Side-chain preferences of a minibinder against an archaeal molybdopterin synthase sulfur carrier subunit

The surface covered by the binder is a face of the target's β-sheet, together with adjoining loops and the edge of a helix. Aromatic and aliphatic side chains lie near its middle, and several arginines line its rim. The target is the molybdopterin synthase sulfur carrier subunit of a Candidatus Bathyarchaeota archaeon, and the binder is an 86-residue minibinder that meets it with two helices. All structures and effects on binding described here are computed, not measured.

Target sequence: MPKVKVRLYTILREAAGTREVEVEASTVSEALTRLLERFGSHLKGKLLDEETGRLRPFYNILVNGRRISYPREAQLALKQGDILDIFPPVGGG

Starting binder sequence: SKEKEAYRRMEQFVLSNMLQILLAYGVPPKIVQSLIEKGQDVFDENPGKDLTLEDVFELLMEKAESEEEKKVVKIIKKEIEKRMAQ

Co-folded model of the target and the binder:
Amino acid sequence: MPKVKVRLYTILREAAGTREVEVEASTVSEALTRLLERFGSHLKGKLLDEETGRLRPFYNILVNGRRISYPREAQLALKQGDILDIFPPVGGG
Amino acid sequence: SKEKEAYRRMEQFVLSNMLQILLAYGVPPKIVQSLIEKGQDVFDENPGKDLTLEDVFELLMEKAESEEEKKVVKIIKKEIEKRMAQ
Repeated sequence: MPKVKVRLYTILREAAGTREVEVEASTVSEALTRLLERFGSHLKGKLLDEETGRLRPFYNILVNGRRISYPREAQLALKQGDILDIFPPVGGG
Repeated sequence: SKEKEAYRRMEQFVLSNMLQILLAYGVPPKIVQSLIEKGQDVFDENPGKDLTLEDVFELLMEKAESEEEKKVVKIIKKEIEKRMAQ
């Protein structure tokens, strides 16, 4: 399993209590799953729409500085040492 | 507190607009990755402070490591200032 670094910004960073966390994940969706397992429902409500279970609209997910389309690229393969940046949308309180 | 709320609004405003501009201008991924981290560092190193936009970009310019990063920071500042004027 690749070890990847997930960097959290603004309200996600506050909710998680840390800027970054290392997780083992082979795909972007697995990385998100590992993140939610680590930080629980407090982070889940900020990241996911509770009614649909999907990523809240207008989130930006970057892999090595390149924006990906989620959920379209949820299965994008990750490699050892990849960096994911997760940015909440503008105006999210 | 009102100071904490202002700090959070400035943080979210700057970082969200900064990312959008970086992506829209097709900035090289390594520069995107570097500047978004440094942008978050500005706020983390000045918690709760009522930073002006000028303060934020002075601090971000100090963190820029290359001429390319410095040029991109100037573009971001100019673009955000335009958006605030509208």

Target residues are labelled as such throughout, and all other residues and all edits belong to the binder. In the starting model, helix 1 sets E11 and L15 against target T10, S16 against target V90, L19 against target N60, L62 and F87, and L23 against target L62 and R67. On helix 2, I36 covers target Y9, D85 and F87, while Q33 and Q40 form hydrogen bonds involving the backbone. Salt bridges join R8 to target E14, and E37, D41 and D44 to target R7, R19 and R13, respectively. Each design is made from, and compared with, the best one so far, called the template.

The first design, E37K, ranks about the same as the starting template. Lysine gives up the salt bridge to target R7 but still lies against that residue, and L23 loses its contact with target L62. The salt bridge thus appears dispensable, although the edit is not retained.

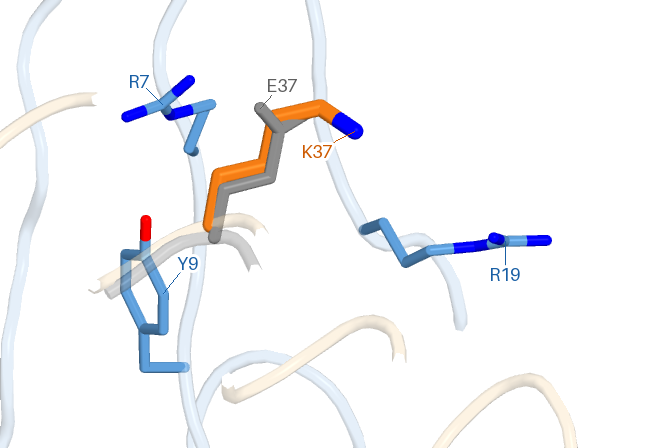
E37K near target R7, Y9 and R19, with the old side chain in gray, the new one in orange and target residues in blue. Dashes in these pictures mark polar contacts in a single prediction; the discussion ignores those that don't recur across predictions.

Y25R+I36V+E37K comes out ahead in the prediction and becomes the template. Position 25 has no steady contact with the target as either residue. The smaller V36 keeps target Y9 and F87 but no longer reaches target D85, and K37 stays against target R7 while approaching the like charge of target R19. Elsewhere, V32 gains target G65 and L23 loses target L62. Since E37K alone is neutral, the gain presumably involves the other edits, but it cannot be assigned to either.

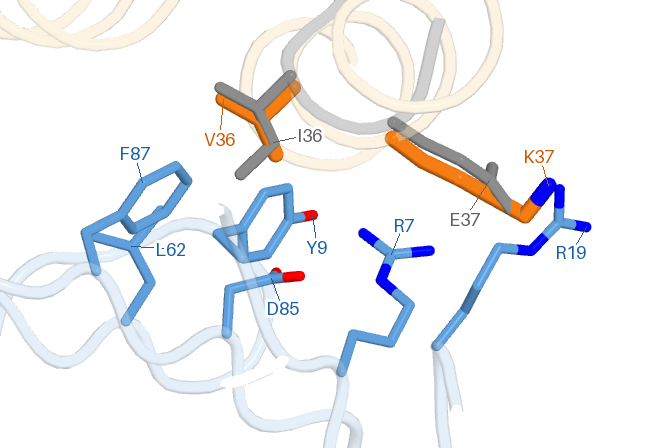
I36V+E37K with target R7, Y9, R19, L62, D85 and F87.

Y7D leaves the ranking essentially unchanged and is not kept. Neither tyrosine nor aspartate makes a lasting contact with the target. Q40 moves its hydrogen bond from the backbone of target T10 to that of target L8, and both Q40 and D44 cease to rest on target R13, a rearrangement that carries no evident cost.

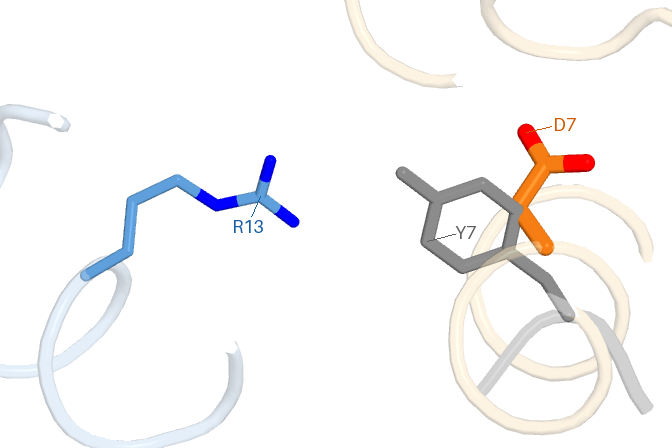
Y7D shown with target R13.

L15I+L23D+Q33R is strongly disfavored by the calculation, which finds no reliable placement for the binder. In the template, L15 touches target T10, L23 lies along target R67, and Q33 meets target R7, N64 and I83. Aspartate removes a nonpolar side chain from the interface, and arginine may bring positive charge close to target R7. Either could be harmful, but the three edits are not separated here.

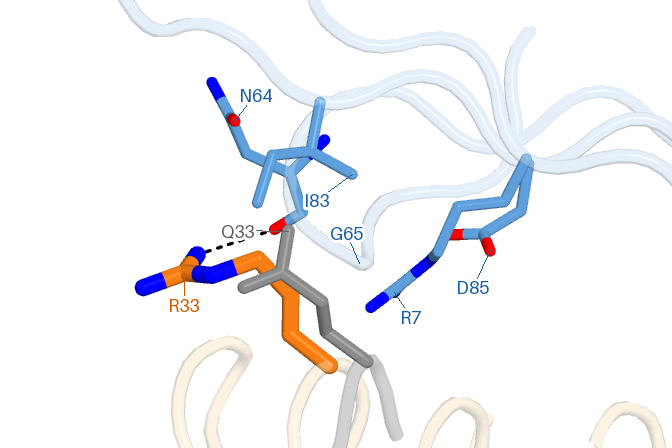
Q33R with target R7, N64, G65, I83 and D85.

On its own, L15I is predicted to strengthen binding, and it is carried into the template. Leucine contacts only target T10, whereas isoleucine keeps that contact and also reaches target F87. Branching at the β-carbon probably places nonpolar bulk where it can meet the aromatic ring. The result also suggests that the preceding loss comes from L23D, Q33R or their combination.

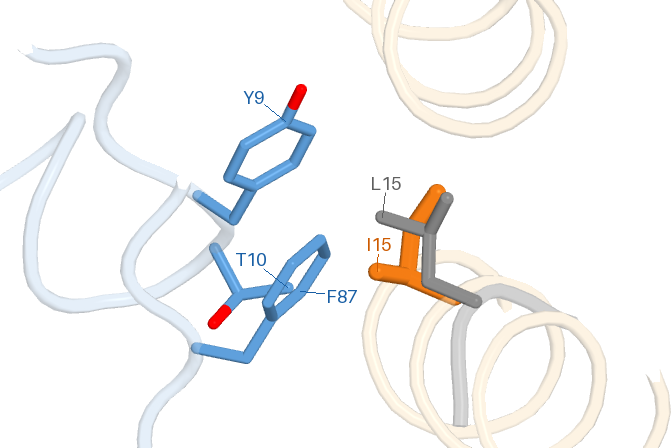
L15I with target Y9, T10 and F87.

Q12Y+K37T+D44P ranks worse than the new template. Where Q12 only grazes the target, tyrosine rests on target T10 and hydrogen bonds to the backbone of target P89, and T37 adds a hydrogen bond to target R7. However, P44 forfeits the salt bridges to target R13 and R19, and both E11 and I15 leave target T10. Proline may also disturb helix 2. The new hydrogen bonds evidently do not make up for the combined losses.

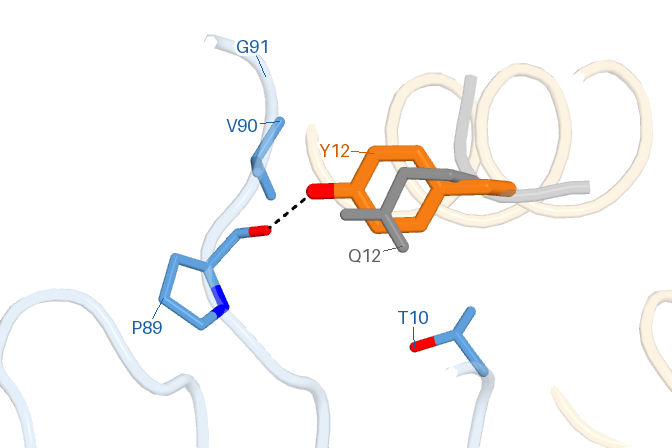
Q12Y with target T10, P89, V90 and G91.

The design I15N+P29S+V36M is far inferior by the score. N15 loses target F87 and scarcely reaches target T10, while M36 keeps target F87 but loses target Y9. S29 retains target G65 and adds target R66. The hydrogen bond from Q40 to target T10 also disappears. Poorer nonpolar coverage of the central aromatic residues is a plausible cause, though no single edit can be blamed.

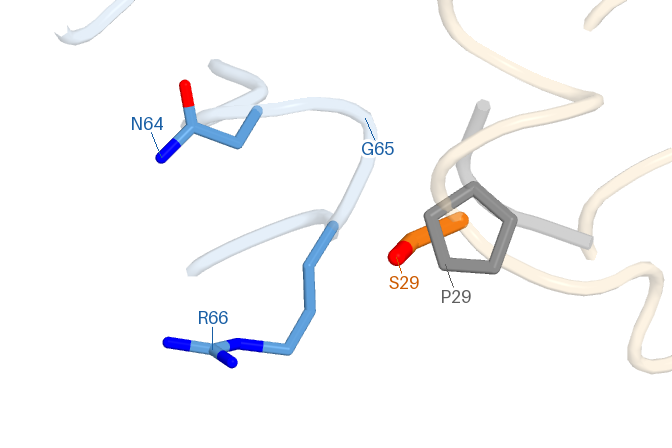
P29S with target N64, G65 and R66.

With I15Y+L19T+D44N, the binder falls far behind in the prediction, and no dependable complex is obtained. The edits replace the template's I15 and L19, which both contact target F87, and remove the charge that pairs D44 with target R13 and R19. Tyrosine may be too large for its site and threonine too short to span target N60, L62 and F87, but both explanations are conjectural.

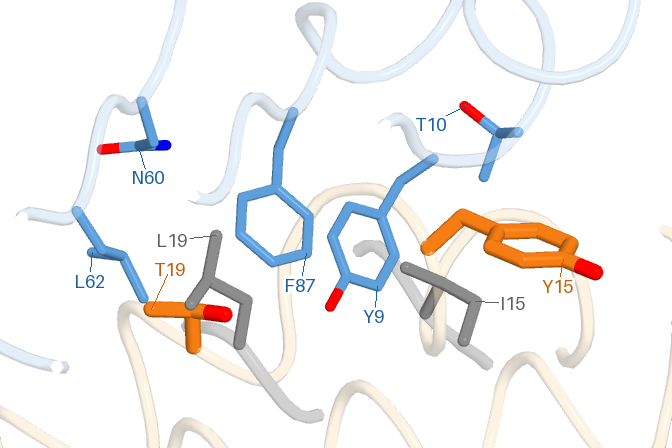
I15Y+L19T, laid onto the template's pose, with target Y9, T10, N60, L62 and F87.

Q33I+Q40L+D41P ranks much worse, and its position on the target is uncertain. In the template, Q33 lies against target N64 and I83, Q40 hydrogen bonds to the backbone of target T10, and D41 pairs with target R19. Leucine cannot form that hydrogen bond, and proline both removes the charge and suits a helix poorly, so several causes are possible.

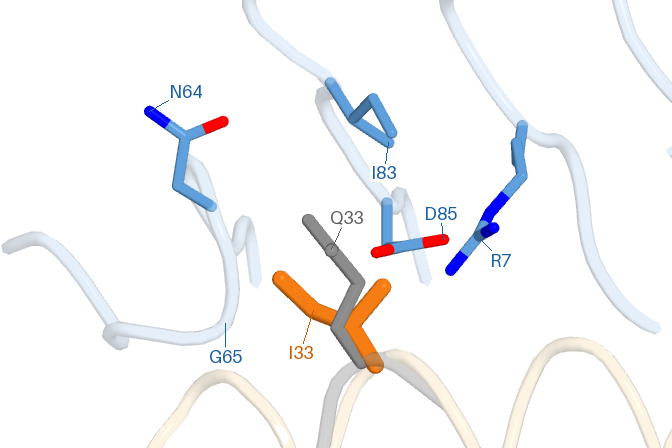
Q33I, laid onto the template's pose, with target R7, N64, G65, I83 and D85.

The calculation heavily disfavors E11T+L23Y+V32M and yields no trustworthy binding mode. Before the edits, E11 touches target T10, L23 rests on target L62 and R67, and V32 just brushes target L62 and G65. Enlarging two side chains that both face target L62 may crowd this end of the interface, although a contribution from E11T cannot be excluded.

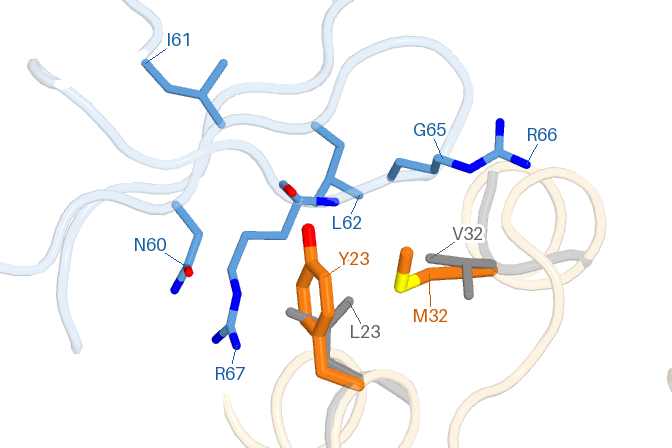
L23Y+V32M, laid onto the template's pose, with target N60, I61, L62, G65, R66 and R67.

R8D is neither favored nor disfavored, and the template stands. The salt bridge with target E14 gives way to a close approach of like charges, but K4 now pairs with target E14 instead. This replacement may explain why the charge reversal is tolerated.

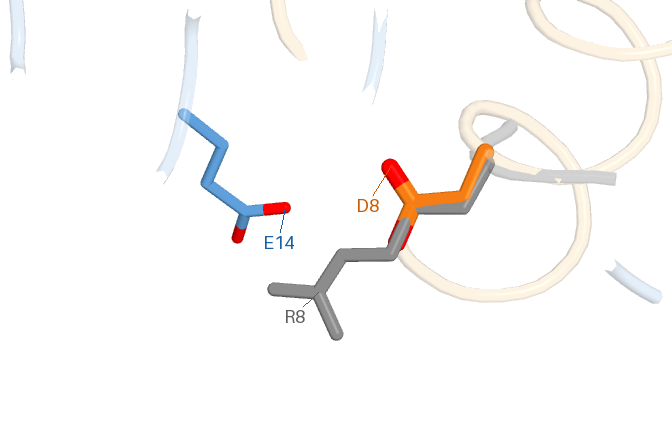
R8D with target E14.

V36S comes out level with the template and is not adopted. Serine preserves the contacts that valine makes with target Y9 and F87. Although it faces two aromatic rings, position 36 therefore seems not to require a large hydrophobic side chain.

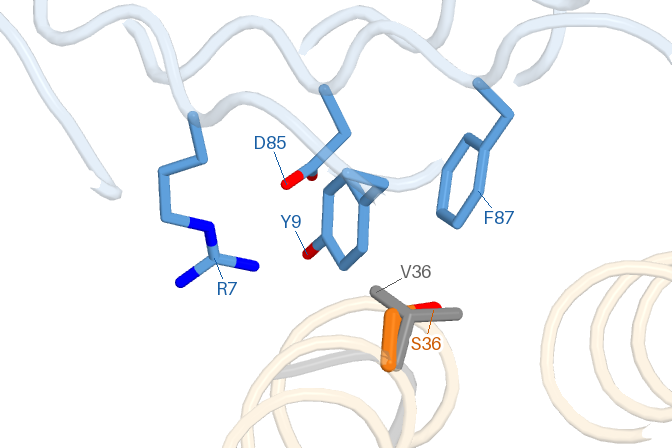
V36S with target R7, Y9, D85 and F87.

L19T+P29V+Q40R is predicted to weaken binding greatly, and the complex cannot be modelled with confidence. The edits shorten L19 over target N60, L62 and F87, replace P29 beside target G65, and put a positive charge where Q40 lies against target Y9 and R13. Lost packing and repulsion from target R13 are both reasonable, but unseparated, explanations.

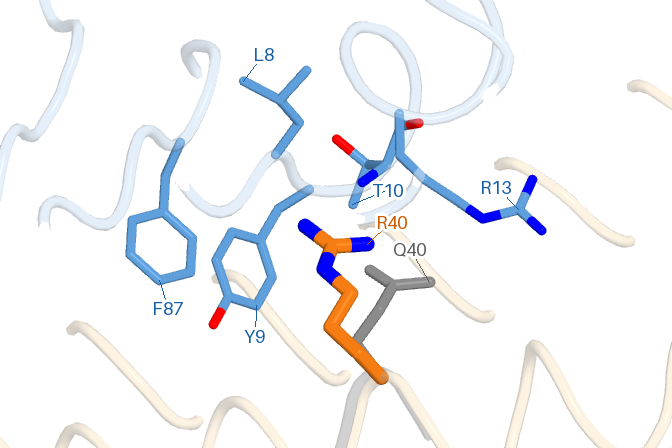
Q40R, laid onto the template's pose, with target L8, Y9, T10, R13 and F87.

The single edit Q40T ranks far worse. Threonine makes only glancing contact with target Y9 and R13 and loses the hydrogen bond to the backbone of target T10. The effect spreads, as I15 leaves target T10 and V36 leaves target Y9, and a new salt bridge between E11 and target R13 does not compensate. Threonine is polar but probably too short to replace glutamine, which appears to help seat both helices.

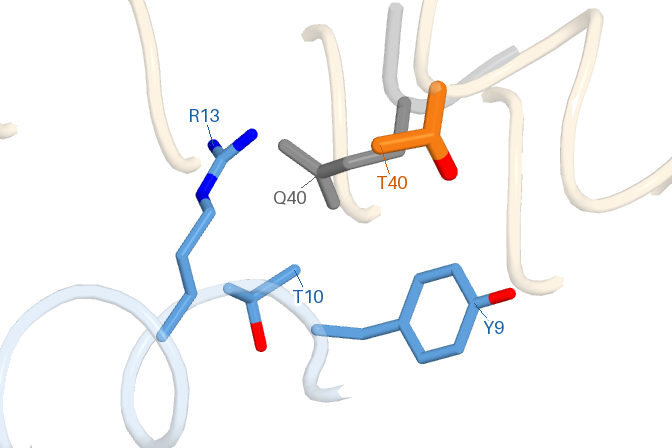
Q40T with target Y9, T10 and R13.

For K37R, the prediction shows no appreciable change, so lysine remains. Arginine lies against target R7 and R19 and forms a salt bridge with target E20, but it also sits close to the positive charges of both target arginines. These effects may cancel, in keeping with the earlier indifference to charge at this position.

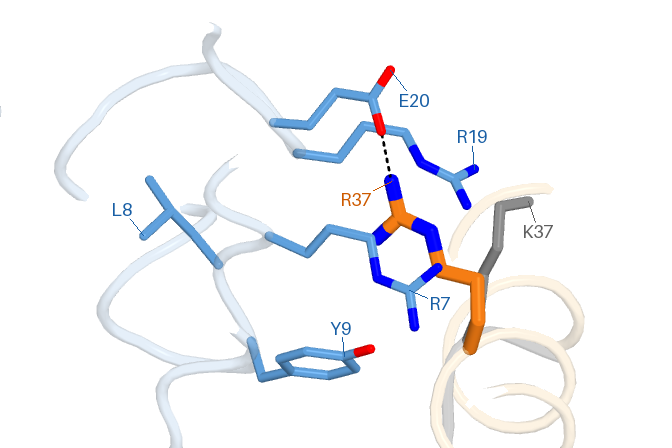
K37R with target R7, L8, Y9, R19 and E20.

E11Y+L23W+V36M is markedly inferior by the score, with no credible docked arrangement. All three side chains grow, at sites that in the template face target T10, target L62 and R67, and target Y9 and F87. Steric crowding is a reasonable inference, and it would fit the earlier designs containing L23Y or V36M, but none of these edits is tested alone.

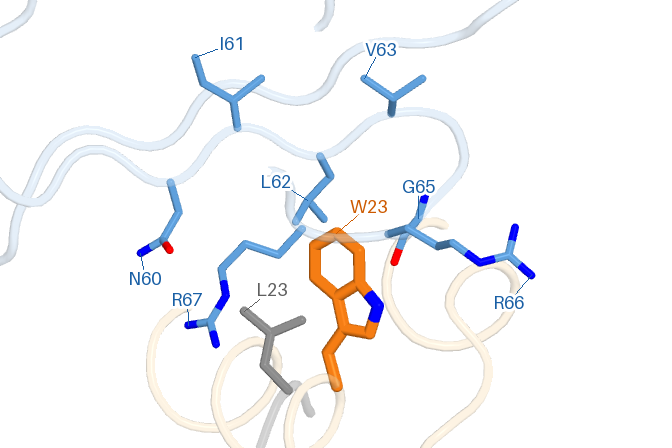
L23W, laid onto the template's pose, with target N60, I61, L62, V63, G65, R66 and R67.

Q12L+L19I+Q33M comes out far behind. I19 retains target F87 but loses target N60 and L62, and M33 meets target N64, G65 and I83 without the backbone hydrogen bond to target R7. L12 settles on target T10, while E11 and I15 leave that residue and Q40 no longer hydrogen bonds to it. The exchange of leucine for isoleucine that helps at position 15 thus accompanies reduced coverage at position 19, although its share of the loss is unknown.

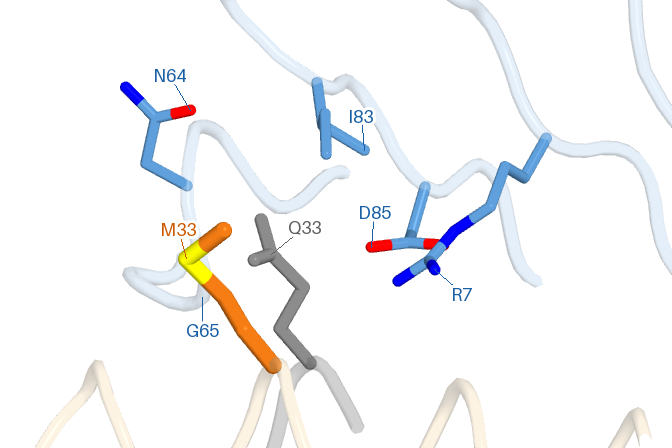
Q33M with target R7, N64, G65, I83 and D85.

Q40L alone is strongly disfavored. Leucine stays against target Y9 but loses target R13 and cannot hydrogen bond to the target backbone. In addition, I15 loses target T10 and V36 loses target F87. Taken with Q40T, this suggests that position 40 needs both reach and a polar tip. The edit could also account for much of the loss in Q33I+Q40L+D41P.

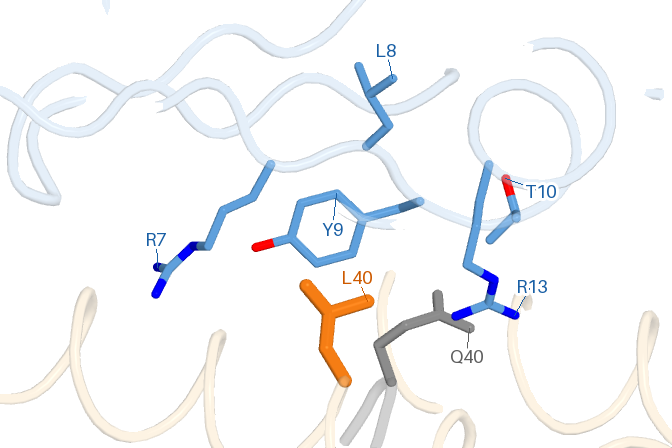
Q40L with target R7, L8, Y9, T10 and R13.

E11D ranks on a par with the template and is not retained. Aspartate maintains the contact with target T10 while coming near the like charge of target E14, and K37 is no longer close to target R19. Either acidic residue appears adequate at this position.

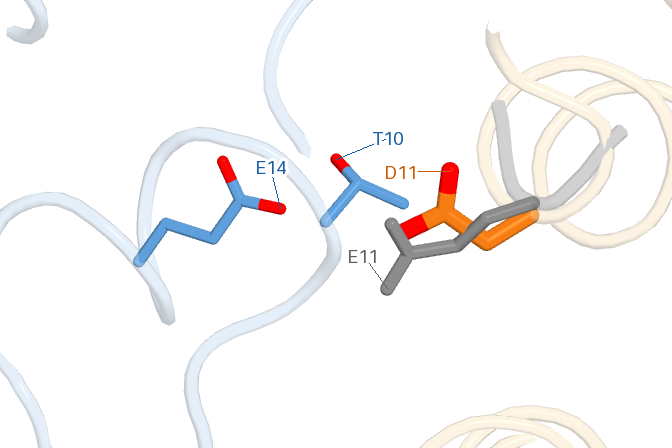
E11D with target T10 and E14.

The best design overall is therefore L15I+Y25R+I36V+E37K, which ranks better than the starting binder and has a confidently predicted interface.

Final binder sequence: SKEKEAYRRMEQFVISNMLQILLARGVPPKIVQSLVKKGQDVFDENPGKDLTLEDVFELLMEKAESEEEKKVVKIIKKEIEKRMAQ

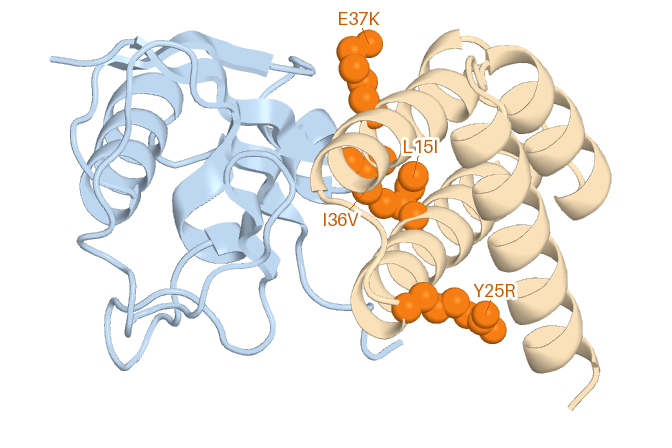
The final complex, with the target in pale blue, the binder in pale orange and side chains that differ from the start as orange spheres.

The predictions favor a binder that covers target F87 with aliphatic side chains of moderate size and hydrogen bonds to the backbone around target T10. The clearest evidence concerns position 40, where glutamine is much preferred to threonine or leucine, and position 15, where isoleucine improves on leucine and bridges target T10 and F87. Position 36 accepts valine or serine against target Y9 and F87. Leucines at 19 and 23, which cover target N60, L62, F87 and R67, are best retained, as are Q33 beside target R7, N64 and I83 and the aspartates at 41 and 44 facing target R19 and R13. Support for these latter choices is weaker, because they are altered only in combination with other edits.

Position 7 tolerates aspartate, position 11 takes either acid, and positions 8 and 37 tolerate charge reversal, so not every modelled salt bridge needs preserving. The predictions argue against replacing Q40 and, more tentatively, against bulkier residues at 15, 23 and 36, short polar residues at 15, 19 and 23, and proline at 41 or 44.